The starting design is a 76-residue minibinder that lays its strands and connecting loops against migration and invasion enhancer 1 from Nematocera.

Target sequence: MSQREELNQKPHVDIEYCNVCNSKPQCLELAGLIREQIPEAEVVCRTGRRGSFEVQINDTLVHSKLSSLAFPRYEEVVQNVRNARDGLPVNKVTEQPITDCVVQ

Starting binder sequence: GKIKKIGFFKIEAENGKYYAEGYDAESKNPDFEKYKIKDIKKENYKEESRRFLEKKGFKIKSIRKQFDDVVFIVEQ

This is the structural model for those sequences.
């Protein structure tokens, strides 16, 4: 078994989204972007928990809207899928901190 | 005062009416009834969510809007 075989894996991407939240367009947009840039990736959009938008790559959770209350940065998800394809580590998507905006 | 992160999303009910549901990000099991806003207008629901929190006594520290969602950082 060569390292090249391990570096050319088929990434599995599972995106749980909230159907009643009208989040399906966001899932389809992200899935489309992944498929366009990593055609070998297997991407599934599935309905799940209220408020969810949870992205797993090869069973590693890289983004949780339930925890962050934010959608992921799509380009960082795509990079993680690319890393998984190449046998590189998959990491949590960077969440921009909520900048303080004083509203009185 | 305690800082909370509360997100809201809009729901279309079976009768064609809209409501908003929210949850506290720190909740282990979200209680969507606690932050439920009935009879909202779909085009104004984010503003209605803000007023709902203010009526509950929260002070709005910041607001983030993303697609159809809105997230508030509040102090109680």
């Amino acid at each position: 078994m060569s390292q090249r075989e391990e570096l050319n894996q088929k990434p599995h991407v599972d995106i749980e989204y909230c159907n009643v939240c009208n989040s399906k367009p966001q899932c389809l947009e992200l899935a489309g972007l992944i498929r366009e840039q990593i055609p070998e990736a297997e991407v599934v959009c599935r309905t799940g928990r209220r408020g969810s938008f949870e992205v797993q790559i090869n069973d590693t959770l890289v983004h949780s809207k339930l925890s962050s209350l934010a959608f992921p940065r799509y380009e960082e998800v795509v990079q993680n899928v690319r890393n998984a394809r190449d046998g590189l580590p998959v990491n949590k998507v960077t969440e921009q901190p909520i900048t303080d905006c004083v509203v009185q | 005062g305690k800082i909370k992160k509360i997100g809201f999303f809009k729901i279309e009910a079976e009768n064609g009416k809209y409501y908003a549901e929210g949850y506290d990000a720190e909740s282990k099991n979200p209680d969507f009834e606690k932050y439920k806003i009935k009879d909202i207008k779909k085009e104004n629901y984010k503003e209605e969510s803000r007023r709902f929190l203010e009526k509950k006594g929260f002070k709005i520290k910041s607001i983030r809007k993303q697609f159809d969602d809105v997230v508030f950082i509040v102090e109680q």

Binder F9 and I11 cover target C21 and V20, while binder E21 forms a salt bridge with target R50. Binder K5, Y23, A25 and V71 surround target L69, and binder Q66, F67 and D69 gather around target F71. All structures and binding changes described here are computational predictions, not experimental observations. Each trial mutates the parent sequence, meaning the best design so far.

In trial 1, scoring of F67K with D69T places the variant below the parent sequence in predicted binding. Binder F67 rests against target Q26 and F71, and binder D69 pairs with target K65. The mutations remove both an aromatic ring and a salt-bridging charge, and either loss could matter. The variant has no reliable placement on the target and is dropped.

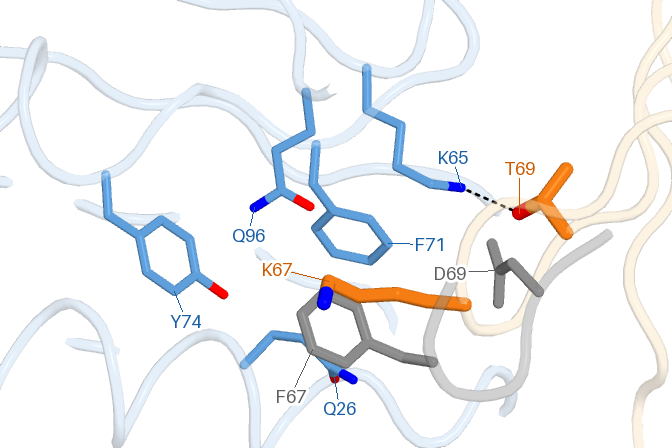
F67K and D69T near target Q26, K65 and F71, with old side chains gray, new ones orange and target residues blue. Each close-up shows one of several predicted models, with close polar atoms joined by dashes; only those that persist from model to model count as bonds in the text.

The predicted effect of I11R, K61L and Q66E in trial 2 is that binding gets much weaker. Charges replace binder I11, which covers hydrophobic target V20, and binder Q66, which hydrogen-bonds to the backbone of target F71. Both are plausible causes, whereas binder K61 only grazes the target. The new contacts are uncertain.

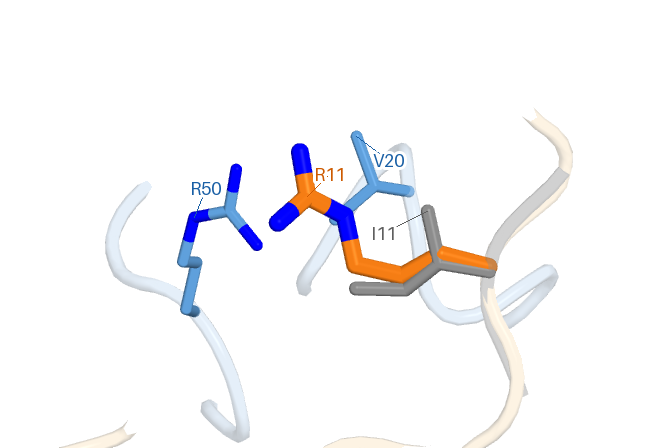
I11R, overlaid on the parent's pose, near target V20 and R50.

After D24E in trial 3, the binder is expected to gain affinity over the parent sequence. Neither side chain at this strand position holds a steady target contact. Elsewhere, binder Y23 gains a hydrogen bond to the backbone of target G51, and the backbones of binder E26 and target S67 form another, so the benefit may be indirect. D24E is carried forward.

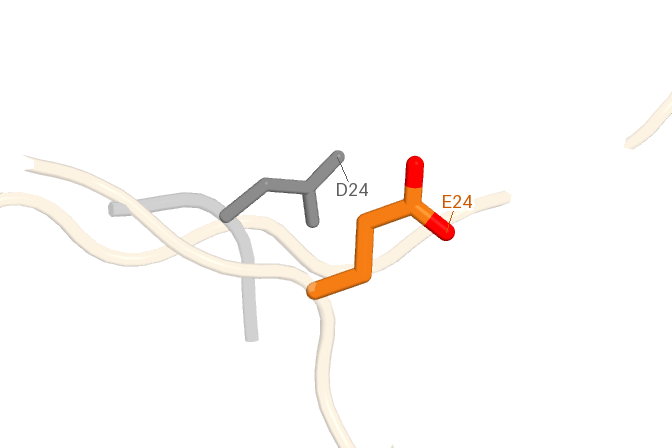
D24E, with no target residue close enough to draw.

The E21I and R64K variant of trial 4 looks, in prediction, like a much worse binder than the parent sequence. Isoleucine cannot keep the salt bridge to target R50, and lysine may fit target I98 differently from arginine. Losing the charge pair is the more drastic change, but without a dependable bound structure the cause stays open.

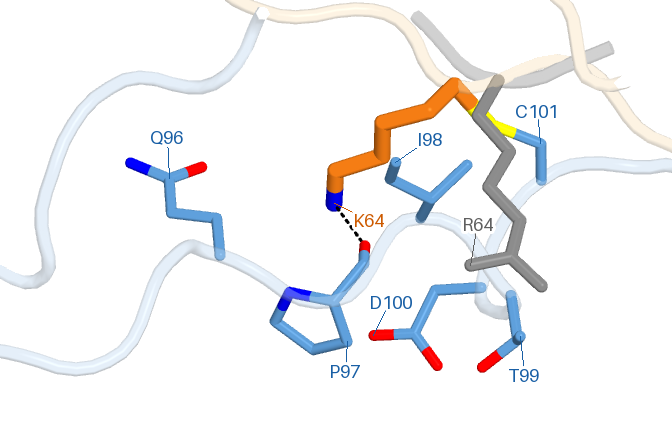
R64K beside target residues Q96 through C101.

In trial 5, scoring of D68S places it level with the parent sequence in predicted binding. The loop aspartate hydrogen-bonds to target N22, whereas serine only brushes target C21 and N22. That bond appears dispensable in this setting, but with nothing gained, the binder keeps D68.

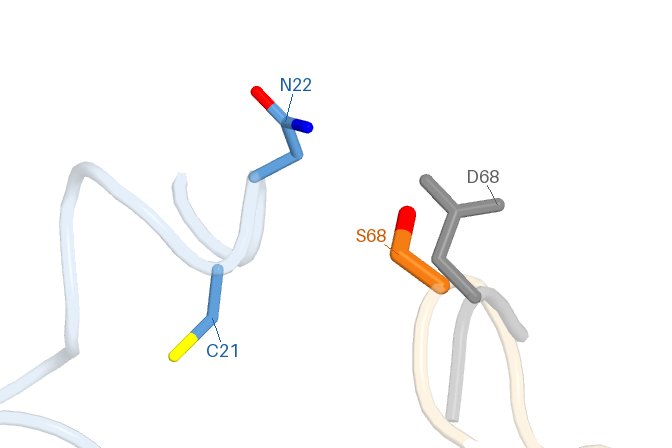
D68S beside target C21 and N22.

The expected effect of F9W with F67T in trial 6 is that binding gets much weaker. Tryptophan may be too large for the space binder F9 occupies against target C21, R50 and G51, while threonine offers target F71 far less surface than a ring. The variant cannot be placed with confidence, and the two effects cannot be separated.

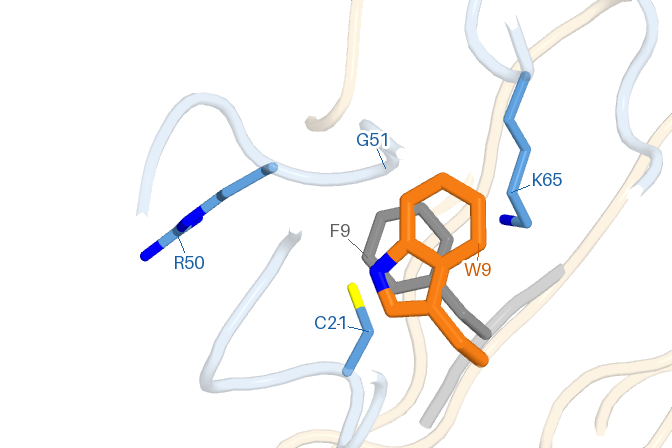
F9W among target C21, R50, G51 and K65.

After R64K and F67G in trial 7, the binder is predicted to lose affinity. Glycine leaves no side chain to meet target Q26 and F71, and it may loosen the binder loop. Lysine beside target I98 could also contribute, since how this variant sits is unresolved.

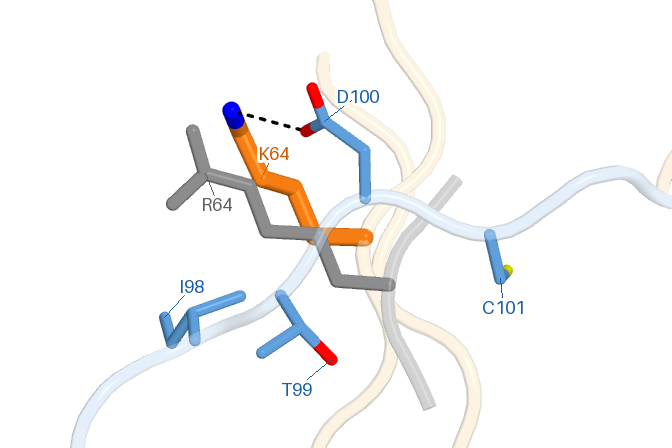
R64K near target I98, T99, D100 and C101.

The E21D, Q66L and V71F variant of trial 8 is modelled as a much worse binder. Aspartate keeps the charge but has less reach toward target R50, leucine lacks the amide that bonds to the backbone of target F71, and phenylalanine adds bulk beside target L69. Any of these could hurt, and no trustworthy complex is available to distinguish them.

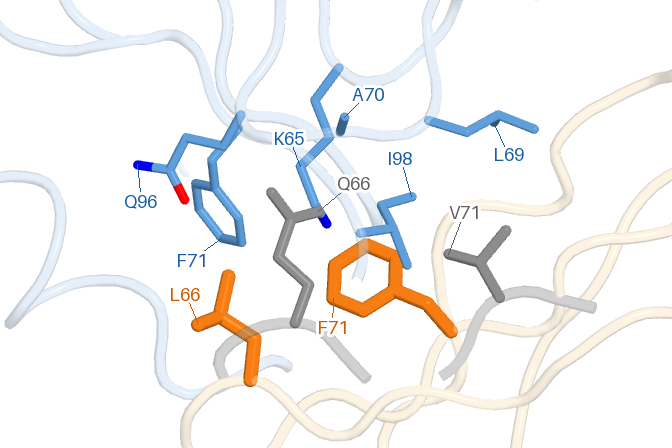
Q66L and V71F near target L69, A70, F71 and I98.

In trial 9, scoring of E21W, Q66A and F67M puts predicted binding far below that of the parent sequence. The binder gives up its charged partner for target R50, along with the amide and ring that meet target F71. The new contacts are unclear, but hydrophobic character alone seems a poor substitute for these specific groups.

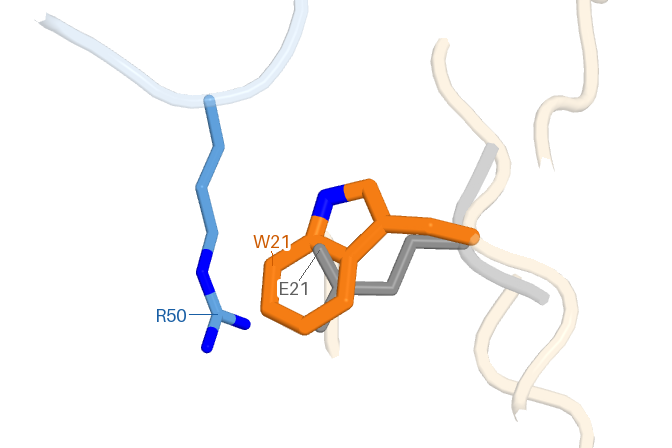
E21W, overlaid on the parent's pose, beside target R50.

The computed effect of E26L with R64N in trial 10 is that binding gets neither stronger nor weaker. Binder L26 keeps the bond to target S67, which makes sense because it joins two backbones. Binder N64 still lies against target I98 and adds a hydrogen bond to the backbone of target T99, while binder Q66 adds one to that of target Q96. Extra hydrogen bonds need not pay, perhaps because they replace bonds to water. Neither mutation is kept.

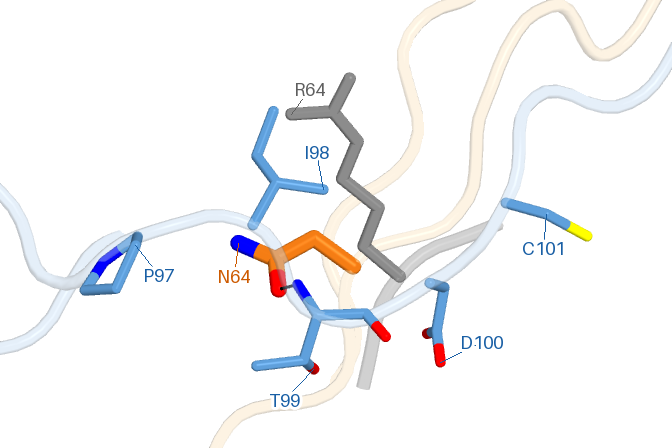
R64N beside target residues P97 through C101.

After F67D in trial 11, the binder is expected to show a large loss in affinity. This single mutation isolates the ring that meets target Q26 and F71. The bound arrangement is uncertain, but a reasonable inference is that aspartate both loses the aromatic contact and brings a charge that is costly to bury there.

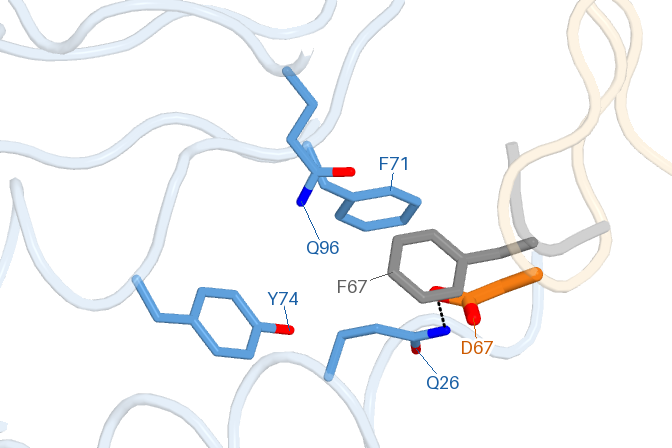
F67D near target Q26, F71, Y74 and Q96.

The F9W, Q66F and D69K variant of trial 12 looks, by computation, like a much worse binder. It enlarges the ring beside target C21, removes the amide bonded to target F71, and reverses the charge facing target K65. With no settled binding position, none of these can be blamed individually.

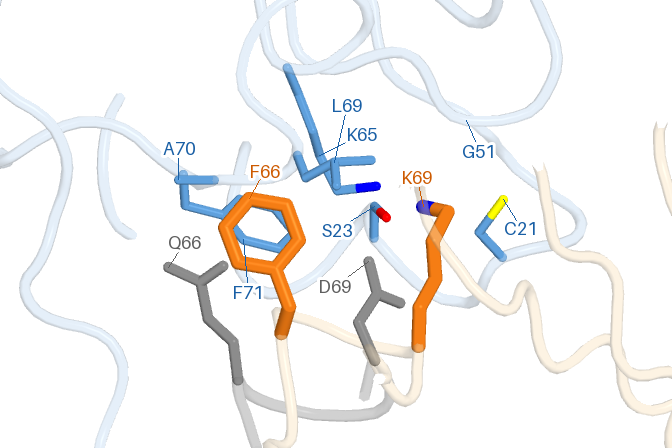
Q66F and D69K, overlaid on the parent's pose, near target C21, K65 and F71.

In trial 13, scoring of I11K, E26K and F32I places predicted binding far below the parent sequence's. As in trial 2, a positive charge replaces the isoleucine against target V20, and the binder also loses the F32 ring beside target R50. Binder E26 bonds through its backbone, making it a less obvious culprit, although the variant's own contacts are unknown.

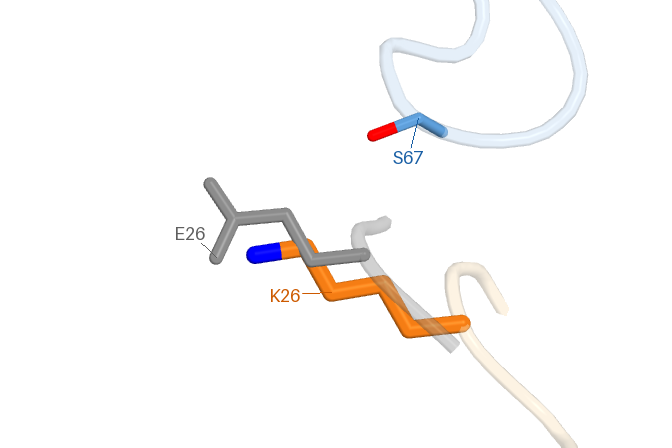
E26K beside target S67.

The predicted effect of Y23S with D69K in trial 14 is that binding gets stronger. Serine gives up tyrosine's hydrogen bonds to the backbones of target G51 and K65 and only grazes target L69. Lysine loses the salt bridge to target K65, but hydrogen-bonds to target S23 and the backbones of target C21 and N22, while lying against target C21 and F71. This network plausibly outweighs the losses, though neither mutation is tested alone. Both are carried forward, and the contrast with trial 12 shows how much accompanying mutations matter.

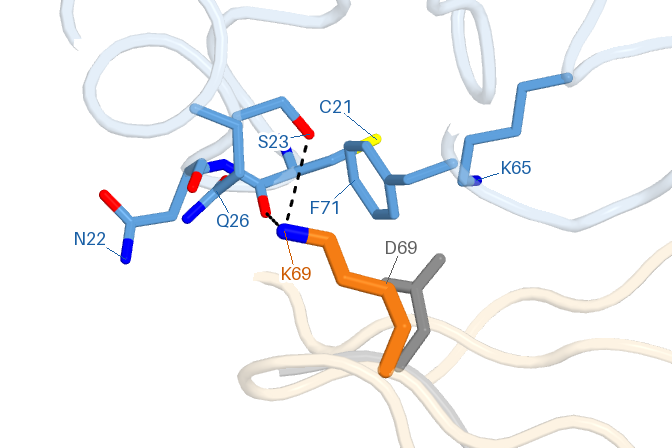
D69K among target C21, N22, S23, K65 and F71.

After Y19Q, S23F and K65N in trial 15, the binder is predicted to gain affinity over the new parent sequence. Binder F23 covers target G51, L66 and L69, returning a ring to a largely nonpolar patch. That is the likeliest explanation, since binder positions 19 and 65 have at most glancing contacts before and after, but it is not isolated. Binder K5 loses its contacts with target S68 and L69. All three mutations are kept.

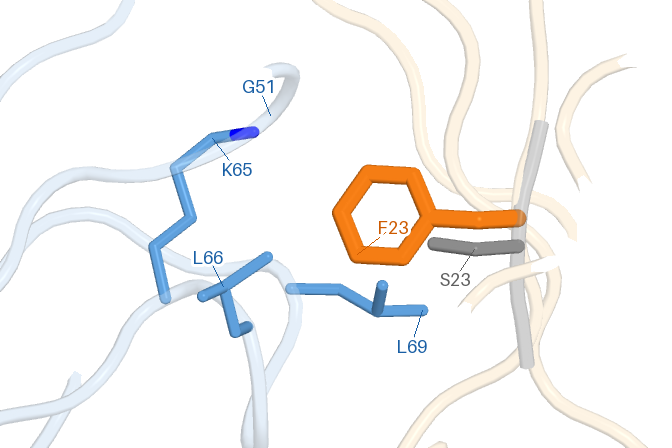
S23F beside target G51, K65, L66 and L69.

The F9W, Q66M and D68Y variant of trial 16 is modelled as a much worse binder, with no clear way of docking. Methionine cannot reproduce glutamine's hydrogen bond to target F71, and a bulky tyrosine replaces the aspartate bonded to target N22. Every variant containing F9W has fared badly, which suggests crowding near target C21 and G51, though other mutations always accompany it.

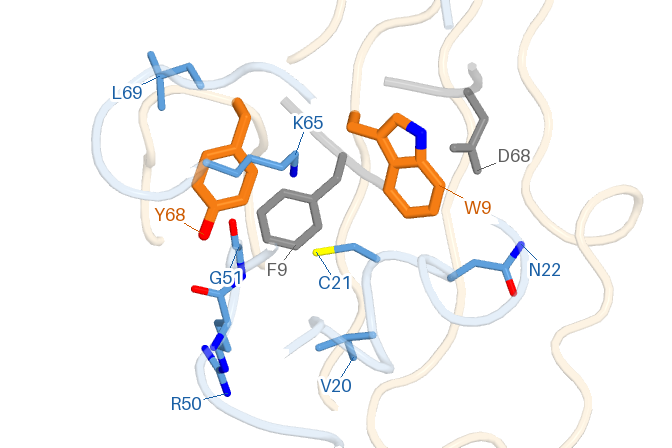
F9W and D68Y near target V20, C21, N22 and G51.

In trial 17, scoring of E26I, R64T and K69H puts predicted binding far below that of the parent sequence. Binder I26 loses the backbone bond to target S67, and binder T64 scarcely reaches target I98. Histidine hydrogen-bonds to target S23 and K65 but lacks lysine's bonds to the backbones of target C21 and N22. These losses apparently dominate, even though binder K5 regains its contacts with target S68 and L69.

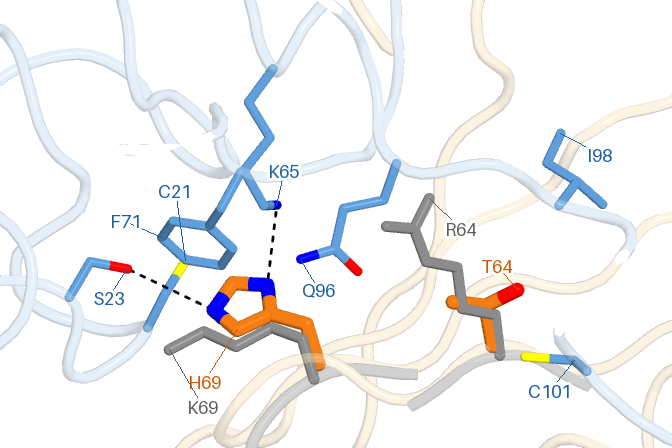
K69H and R64T near target C21, S23, K65, F71 and I98.

The expected effect of F32W with D68G in trial 18 is that binding gets much weaker. Tryptophan still rests against target R50, but glycine loses the bond to target N22, and neighboring binder K69 loses its bond to target S23. Since serine was tolerated at binder position 68 in an earlier parent, glycine's flexibility may be the problem, although the larger ring cannot be excluded.

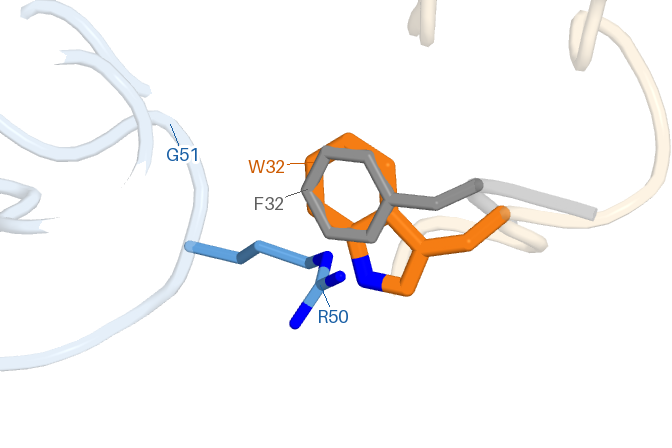
F32W beside target R50 and G51.

The best design overall is that of trial 15, which is predicted to bind far better than the start. Its net mutations are Y19Q, Y23F, D24E, K65N and D69K.

Final binder sequence: GKIKKIGFFKIEAENGKYQAEGFEAESKNPDFEKYKIKDIKKENYKEESRRFLEKKGFKIKSIRNQFDKVVFIVEQ

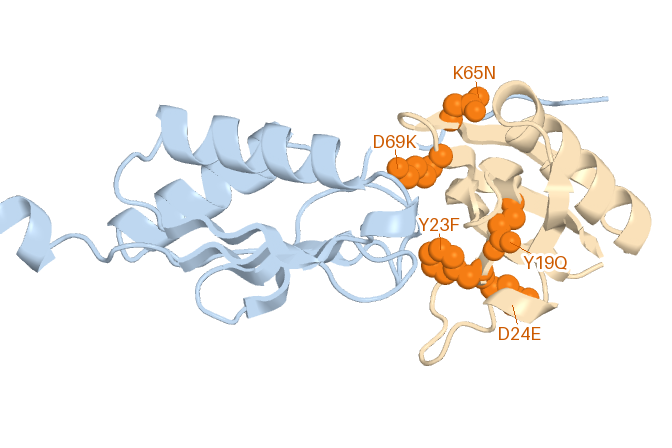
The final complex, with the target pale blue, the binder pale orange and side chains that differ from the start as orange spheres.

For this target, the predictions favor fitted nonpolar contacts bordered by well-placed polar groups. On the binder, that means F67 against target Q26 and F71, F23 over target L66 and L69, and F9 and I11 against target C21 and V20. The favored polar groups are a glutamate at binder position 21 for target R50, a glutamine at 66 for the backbone of target F71, and a long, hydrogen-bond-donating lysine at 69 for target C21, N22 and S23. Glutamate at binder position 24 helps without steady contact.

The clearest thing to avoid is aspartate at binder position 67. With less certainty, because the mutations come in groups, the predictions also disfavor tryptophan at binder position 9, positive charge at 11, glycine at 68, and replacement of E21, F32 or Q66.